The target is the organic solvent tolerance-like N-terminal domain-containing protein from a Prevotellaceae bacterium.

Target sequence: MSTLSTRFRWLLALFLLFGTFSAGAQKAKPQCYAKIELSHTPKFVGDSCLVNIVLYANLPFVEFKSKDTAKQKIKGGTLRHTADGAVDHQQQVRDNGQTMFAFIARQYVLRCESAGKIELPAQNFEVQLGTYVIEENPYDFFSPSRLRLVGRHRLKAKSSQQTLEIEERPKRTTREVMRSGQQVI

Starting minibinder sequence: QLRRQISTLNITPSEDEDGRPIRIVRARLADDDDDDDDDDDVVELTLEVSPDALFRDILLKIVDAVNRRRR

All structures and effects on binding here are a prediction model's plausible guesses, and none has been measured.

## Mutant 1: Q1E + L59I

In the starting design, our first baseline, Q1 sits at the binder's N-terminus and only grazes target E136 and N137. L59, on the binder's helix, rests against target Y132 and L147. Here's my read on Q1E + L59I: probably a loss in predicted affinity, so neither swap is kept.

E1 stays peripheral, and I59 meets the same partners as the leucine did. The glutamate may be repelled by target E136, or the beta-branched isoleucine may suit the helix less well, but the contacts don't settle it.

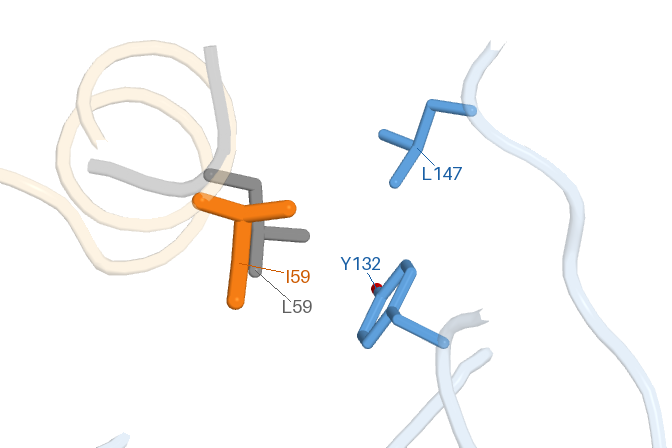
L59I beside target Y132 and L147, with the old side chain in gray, the new one in orange and target residues in blue. These views use one predicted model apiece and draw its polar contacts as dashes; the discussion ignores those that don't recur across predictions.

## Mutant 2: R4A + L54A

R4, on the binder's first strand, pairs its backbone with target I134 and forms a salt bridge to target E136. L54, in the loop before the helix, leans on target D88 and H89. With R4A + L54A, the binder may well bind less avidly, going by the model, and the baseline stands.

A4 keeps the backbone hydrogen bond but has no charge for the salt bridge, while A54 reaches only target D88. Binder R70 also trades a hydrogen bond to target N137 for one to S145. Trimming either side chain could account for the loss.

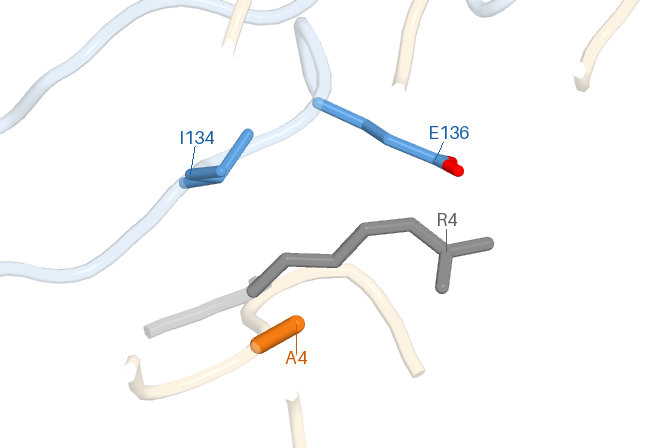
R4A with target I134 and E136.

## Mutant 3: K61A + R71Q

Neither K61, on the binder's helix, nor R71, at its C-terminus, has a lasting contact with the target. With K61A + R71Q in place, predicted binding rises, and this becomes the baseline.

The new residues find no regular partner here either. Binder R70 gains a hydrogen bond to target S145, but that also appears in the losing mutant 2, so it is a thin explanation. Removing positive charge may help indirectly.

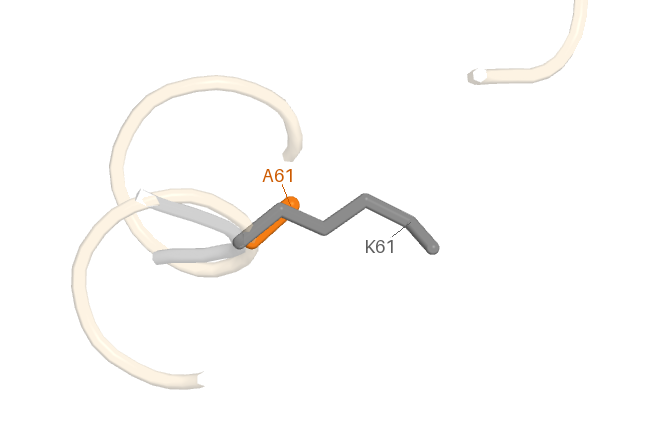
K61A, with no target residue near enough to be drawn.

## Mutant 4: Q1S + N67D

Binder Q1 brushes target residues E135 to P138, along with R146. N67, late in the helix, sits against target P144 and S145 and hydrogen-bonds to the serine's backbone and side chain. The computed outcome of Q1S + N67D is a more stable complex, so both swaps carry forward.

S1 just skims target E136, and D67 reproduces the asparagine's contacts. Binder L2 shifts its side chain from target E136 to P138, and R70 gives up its bond to target S145. A carboxylate may accept hydrogen bonds from that serine more strongly than an amide does, though I can't separate this from the effect of Q1S.

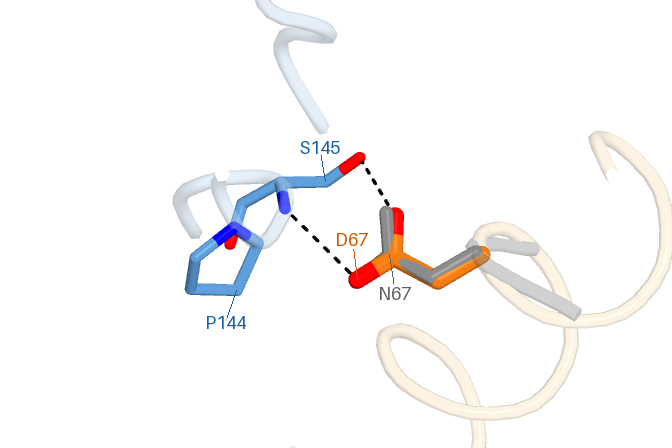
N67D with target P144 and S145, the old binder overlaid on the new pose.

## Mutant 5: L54I + F55T

Binder L54 touches target D88 and H89. F55, at the start of the helix, nestles among target P60, D88, Q90 and F101 and shares a backbone hydrogen bond with D88. The L54I + F55T mutant's affinity is estimated to be far lower than the baseline's, and it is discarded.

T55 hydrogen-bonds to the backbone of target D88 but loses all of the ring's packing, and I54 lets go of target H89. New contacts from binder Q5 to target T131 and from binder N10 to target Q92 don't compensate. I suspect a small polar residue leaves the partly hydrophobic site around position 55 unfilled, although L54I may contribute.

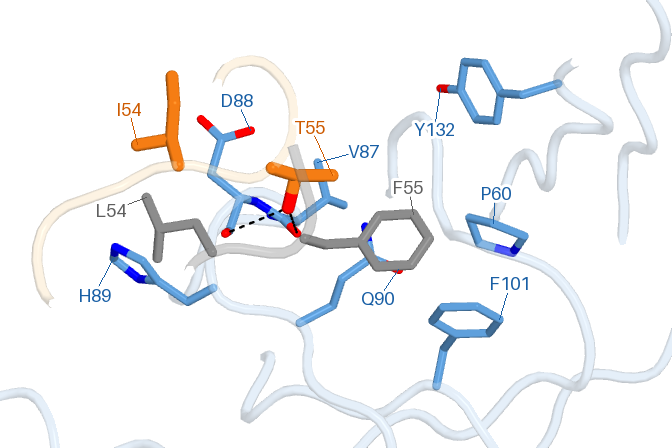
L54I + F55T among target residues including P60, D88, H89, Q90 and F101.

## Mutant 6: D52G + F55L

D52 lies in a binder loop with no consistent target partner, and F55 occupies the site by target P60 and F101. My read on D52G + F55L is a probable loss in modelled affinity, leaving the baseline in place.

L55 still reaches target P60, Q90 and F101, but its packing and backbone bond with D88 are gone, and binder L54 loses target H89. The drop is milder than in mutant 5, which would fit leucine being a partial substitute for an aromatic ring. Glycine might also loosen the loop.

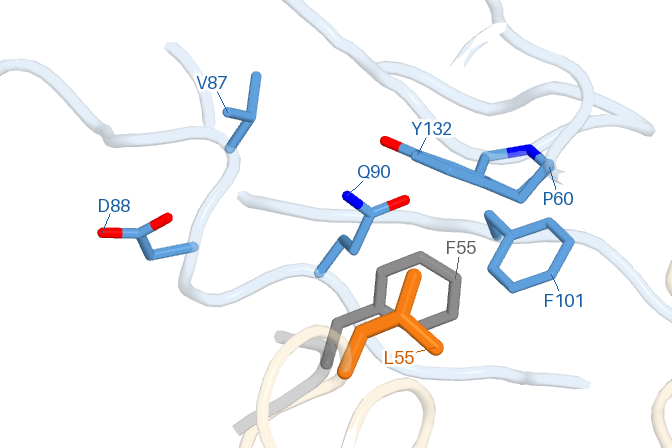
F55L with target residues including P60, D88, Q90 and F101.

## Mutant 7: L2K + L59E

Binder L2 pairs its backbone with target E136 and lies against P138, while binder L59 covers target Y132 and L147. With L2K + L59E, the binder is expected to bind much less avidly, so the pair is dropped.

K2 retains the backbone bond and moves its side chain onto target E136. E59 stays by target L147 but loses Y132. Lysine near a glutamate looks tolerable, so the likelier culprit is a charge at 59, which would have to shed water against a hydrophobic surface. The pairing leaves that unproven.

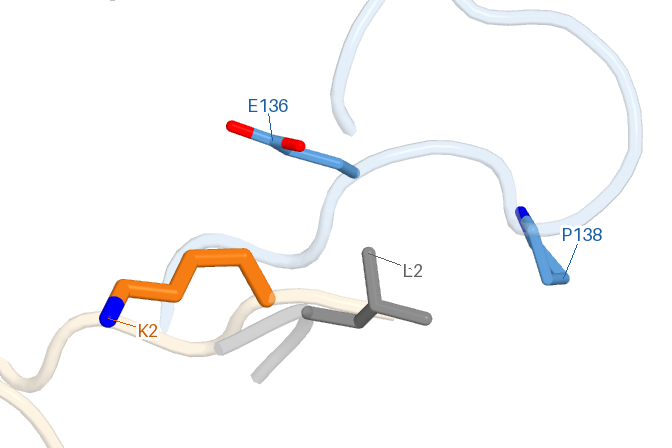
L2K next to target E136 and P138.

## Mutant 8: R23V + I62V

R23, on the binder's second strand, has only a glancing contact with target Q91, as does helix residue I62 with target I134. On trying R23V + I62V, binding drops sharply, per the model, and the baseline is retained.

The model can't place this mutant on the target with any confidence, so there are no new contacts to interpret. The faint original ones don't explain such a loss. One or both residues may support the binder's own fold.

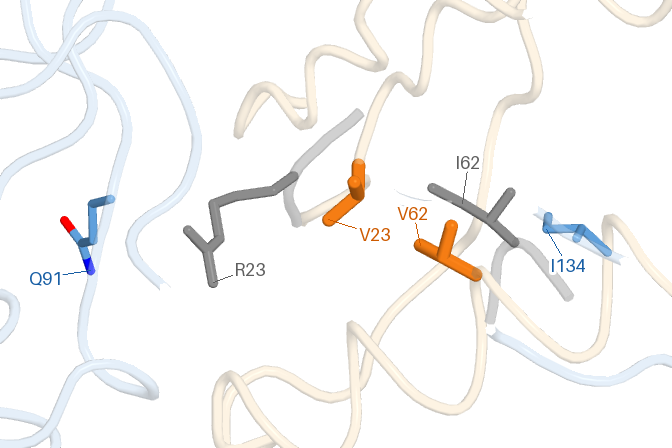
R23V + I62V near target Q91 and I134, with the mutant superimposed on the earlier design's pose.

## Mutant 9: I6K + I11E

Both positions belong to the binder's first strand. I6 pairs its backbone with target Y132 and rests on I134, and I11 hydrogen-bonds through its backbone to target Q92. The predicted outcome of I6K + I11E is a severely destabilized complex, and neither swap survives.

The binder docks differently, with K6 scarcely reaching target Q91 and E11 making no sustained contact. Backbone bonds still depend on side chains to hold a strand in position, and replacing these hydrophobic residues with charged ones probably removes that support.

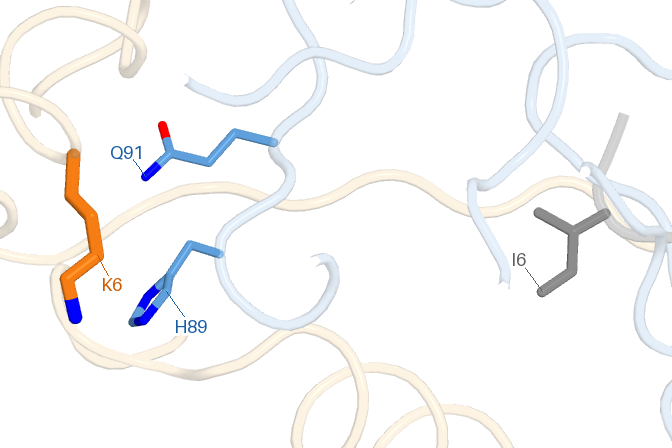
I6K with target H89 and Q91, the old binder overlaid on the new pose.

## Mutant 10: S7W + D67V

Binder S7, on the first strand, has no stable target contact, whereas D67 engages target P144 and S145. The affinity of S7W + D67V is estimated to fall far below the baseline's, so it is set aside.

W7 picks up target Q26, but V67 hardly meets target S145, and its side chain cannot hydrogen-bond. Binder L2 also comes off target P138, and binder L29 off target I134. Losing the polar anchor that both asparagine and aspartate provide is a plausible cause, though the bulky tryptophan could also disturb the strand.

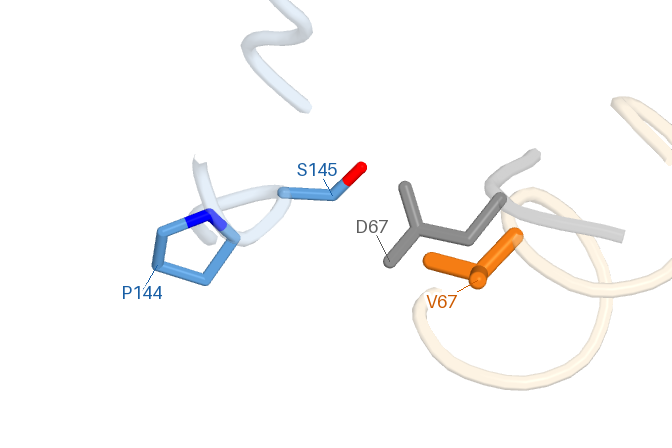
D67V beside target P144 and S145.

## Mutant 11: R56N + R70Y

These arginines sit at opposite ends of the binder's helix. R56 forms a salt bridge with target D88. R70 forms one with target E136 and also lies against F141, bonding to its backbone. My read on R56N + R70Y: probably no real difference in predicted affinity, and the baseline keeps its arginines.

The salt bridges disappear, but N56 hydrogen-bonds to target D88 through its backbone, and Y70 touches and hydrogen-bonds to target E136. Neutral polar contacts may serve about as well at these acidic residues, or the swaps may offset each other.

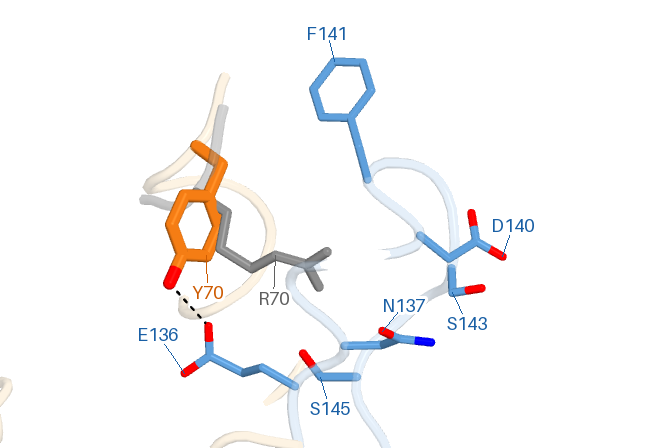
R70Y with target residues including E136, F141, S143 and S145.

## Mutant 12: S1L + D32E

Binder S1 is at the fringe of target E136, and binder loop residue D32 only just reaches target V133. With S1L + D32E, the model suggests the binder may well bind just as before, so the baseline doesn't change.

L1 now lies against target N137 and E32 against target V133. Meanwhile, binder R70 loses its packing with target E136 and its hydrogen bond to F141. These changes may cancel, or may each be worth little.

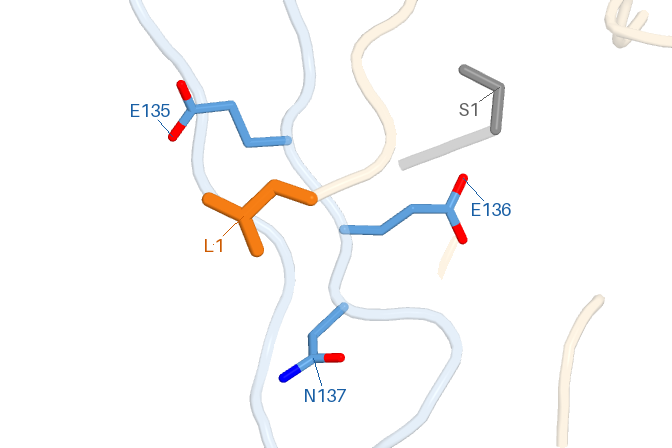
S1L near target E135, E136 and N137, with the old binder superimposed on the new pose.

## Mutant 13: Q5M + F55W

Q5, on the binder's first strand, contacts target V133, and binder F55 fills the site lined by target P60, D88, Q90 and F101. For Q5M + F55W, computed binding holds steady, and the swaps are not adopted.

M5 stays on target V133. W55 preserves the phenylalanine's contacts and extends to target Y132. Taken with the threonine and leucine mutants, this suggests that the site prefers an aromatic ring, with no evident reward for a larger one.

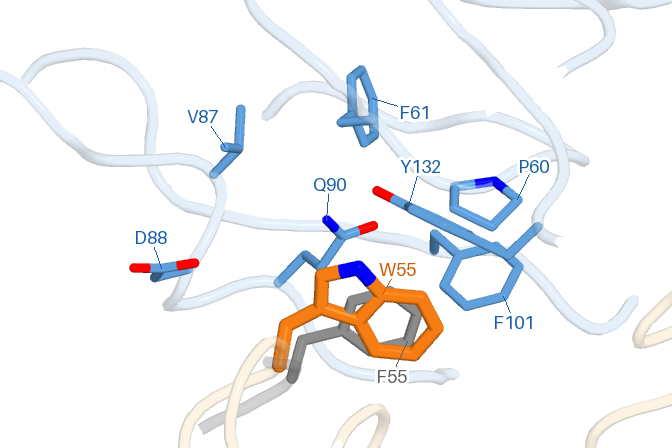
F55W among target residues including P60, D88, Q90, F101 and Y132.

## Mutant 14: Q5Y + N10G

Binder Q5 rests on target V133, and N10, further along the strand, lightly brushes target S22 and Q92. The modelled outcome of Q5Y + N10G is a less stable complex, so the baseline stays.

Y5 still meets target V133, and G10 remains marginally in touch with target Q92, so the contacts reveal little. Glycine is a poor strand former and may make this segment more costly to order, but I can't rule out the tyrosine.

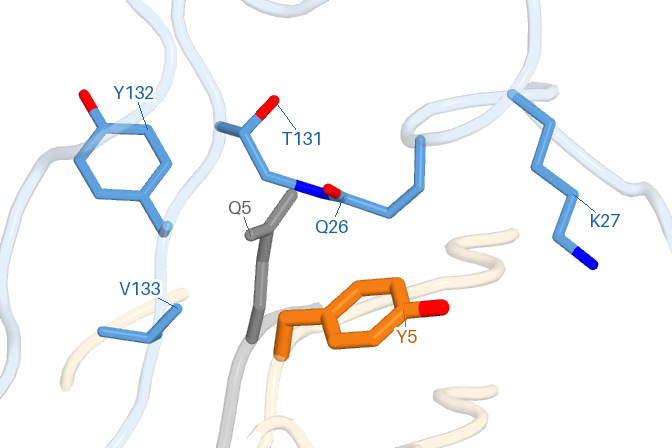
Q5Y with target Q26, K27, T131, Y132 and V133.

## Mutant 15: D32E + V66Y

Binder D32 grazes target V133, while V66, on the helix, sits against target I134. The D32E + V66Y mutant's affinity is estimated to be higher than the baseline's, and both swaps are kept.

The longer E32 settles onto target V133. Y66 keeps target I134 and also lies along E136, hydrogen-bonding to it. Binder R4 loses its salt bridge to that glutamate, while binder L2 gains contact with it and R70 regains its bond to target S145. Tyrosine seems well suited here, offering a ring to the hydrophobic residue and a hydroxyl to the acid. D32E also appears in the neutral mutant 12, which points toward V66Y, though neither swap is tested alone.

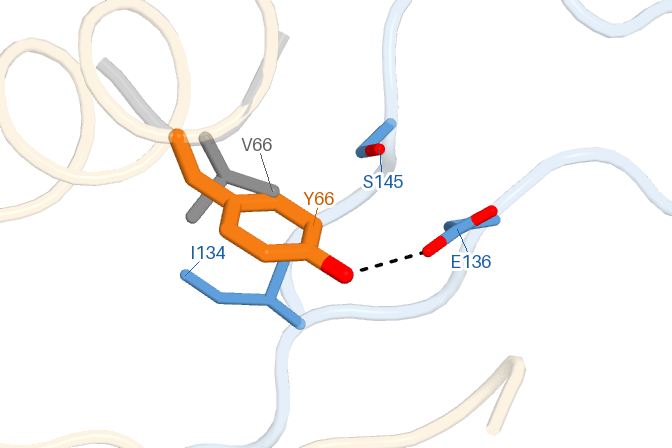
V66Y with target I134, E136 and S145.

## The resulting design and what the target prefers

The best design overall is mutant 15, which carries Q1S + D32E + K61A + V66Y + N67D + R71Q and is predicted to bind far better than the start.

Final sequence: SLRRQISTLNITPSEDEDGRPIRIVRARLADEDDDDDDDDDVVELTLEVSPDALFRDILLAIVDAYDRRRQ

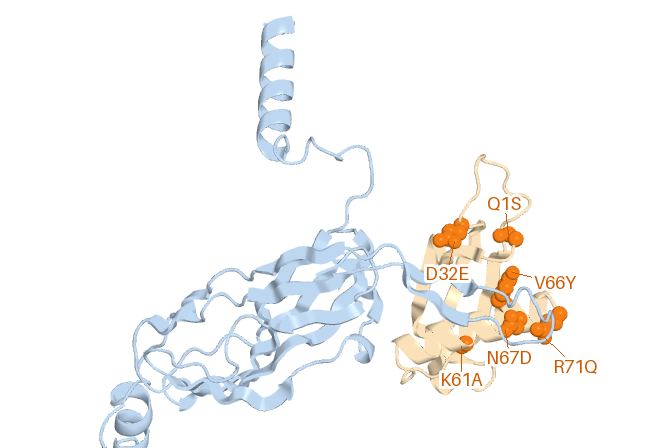
The whole final complex, with the target in pale blue, the binder in pale orange and side chains that differ from the start as orange spheres.

The predictions favor a binder that grips this target with a strand and a helix together. The backbones of binder L2, R4 and I6 pair with target E136, I134 and Y132, and those of L9 and I11 bond to target Q92. Hydrophobic strand formers at 6 and 11 appear to support this arrangement.

Along the helix, they favor an aromatic residue at 55 for the site around target P60 and F101, with leucine beside it at 54. Binder L59 and V63 cover the hydrophobic surface of target Y132, I134 and L147, although 63 is never varied. Tyrosine seems to suit 66, and position 67 appears to want a short hydrogen-bond acceptor such as aspartate for target S145. The salt bridges from binder 56 and 70 look replaceable by neutral polar contacts. Binder Q71 reaches target F141 and F142 in the final model, but that contact is absent when the swap is first made.

Since every mutant carries a pair of swaps, the warnings are inferences too. The predictions argue against charges at 6, 11 or 59, a small side chain at 55, a nonpolar one at 67, and glycine in the binding strand or the loop before the helix. They also favor leaving R23 and I62 alone, even though both have little direct contact with the target.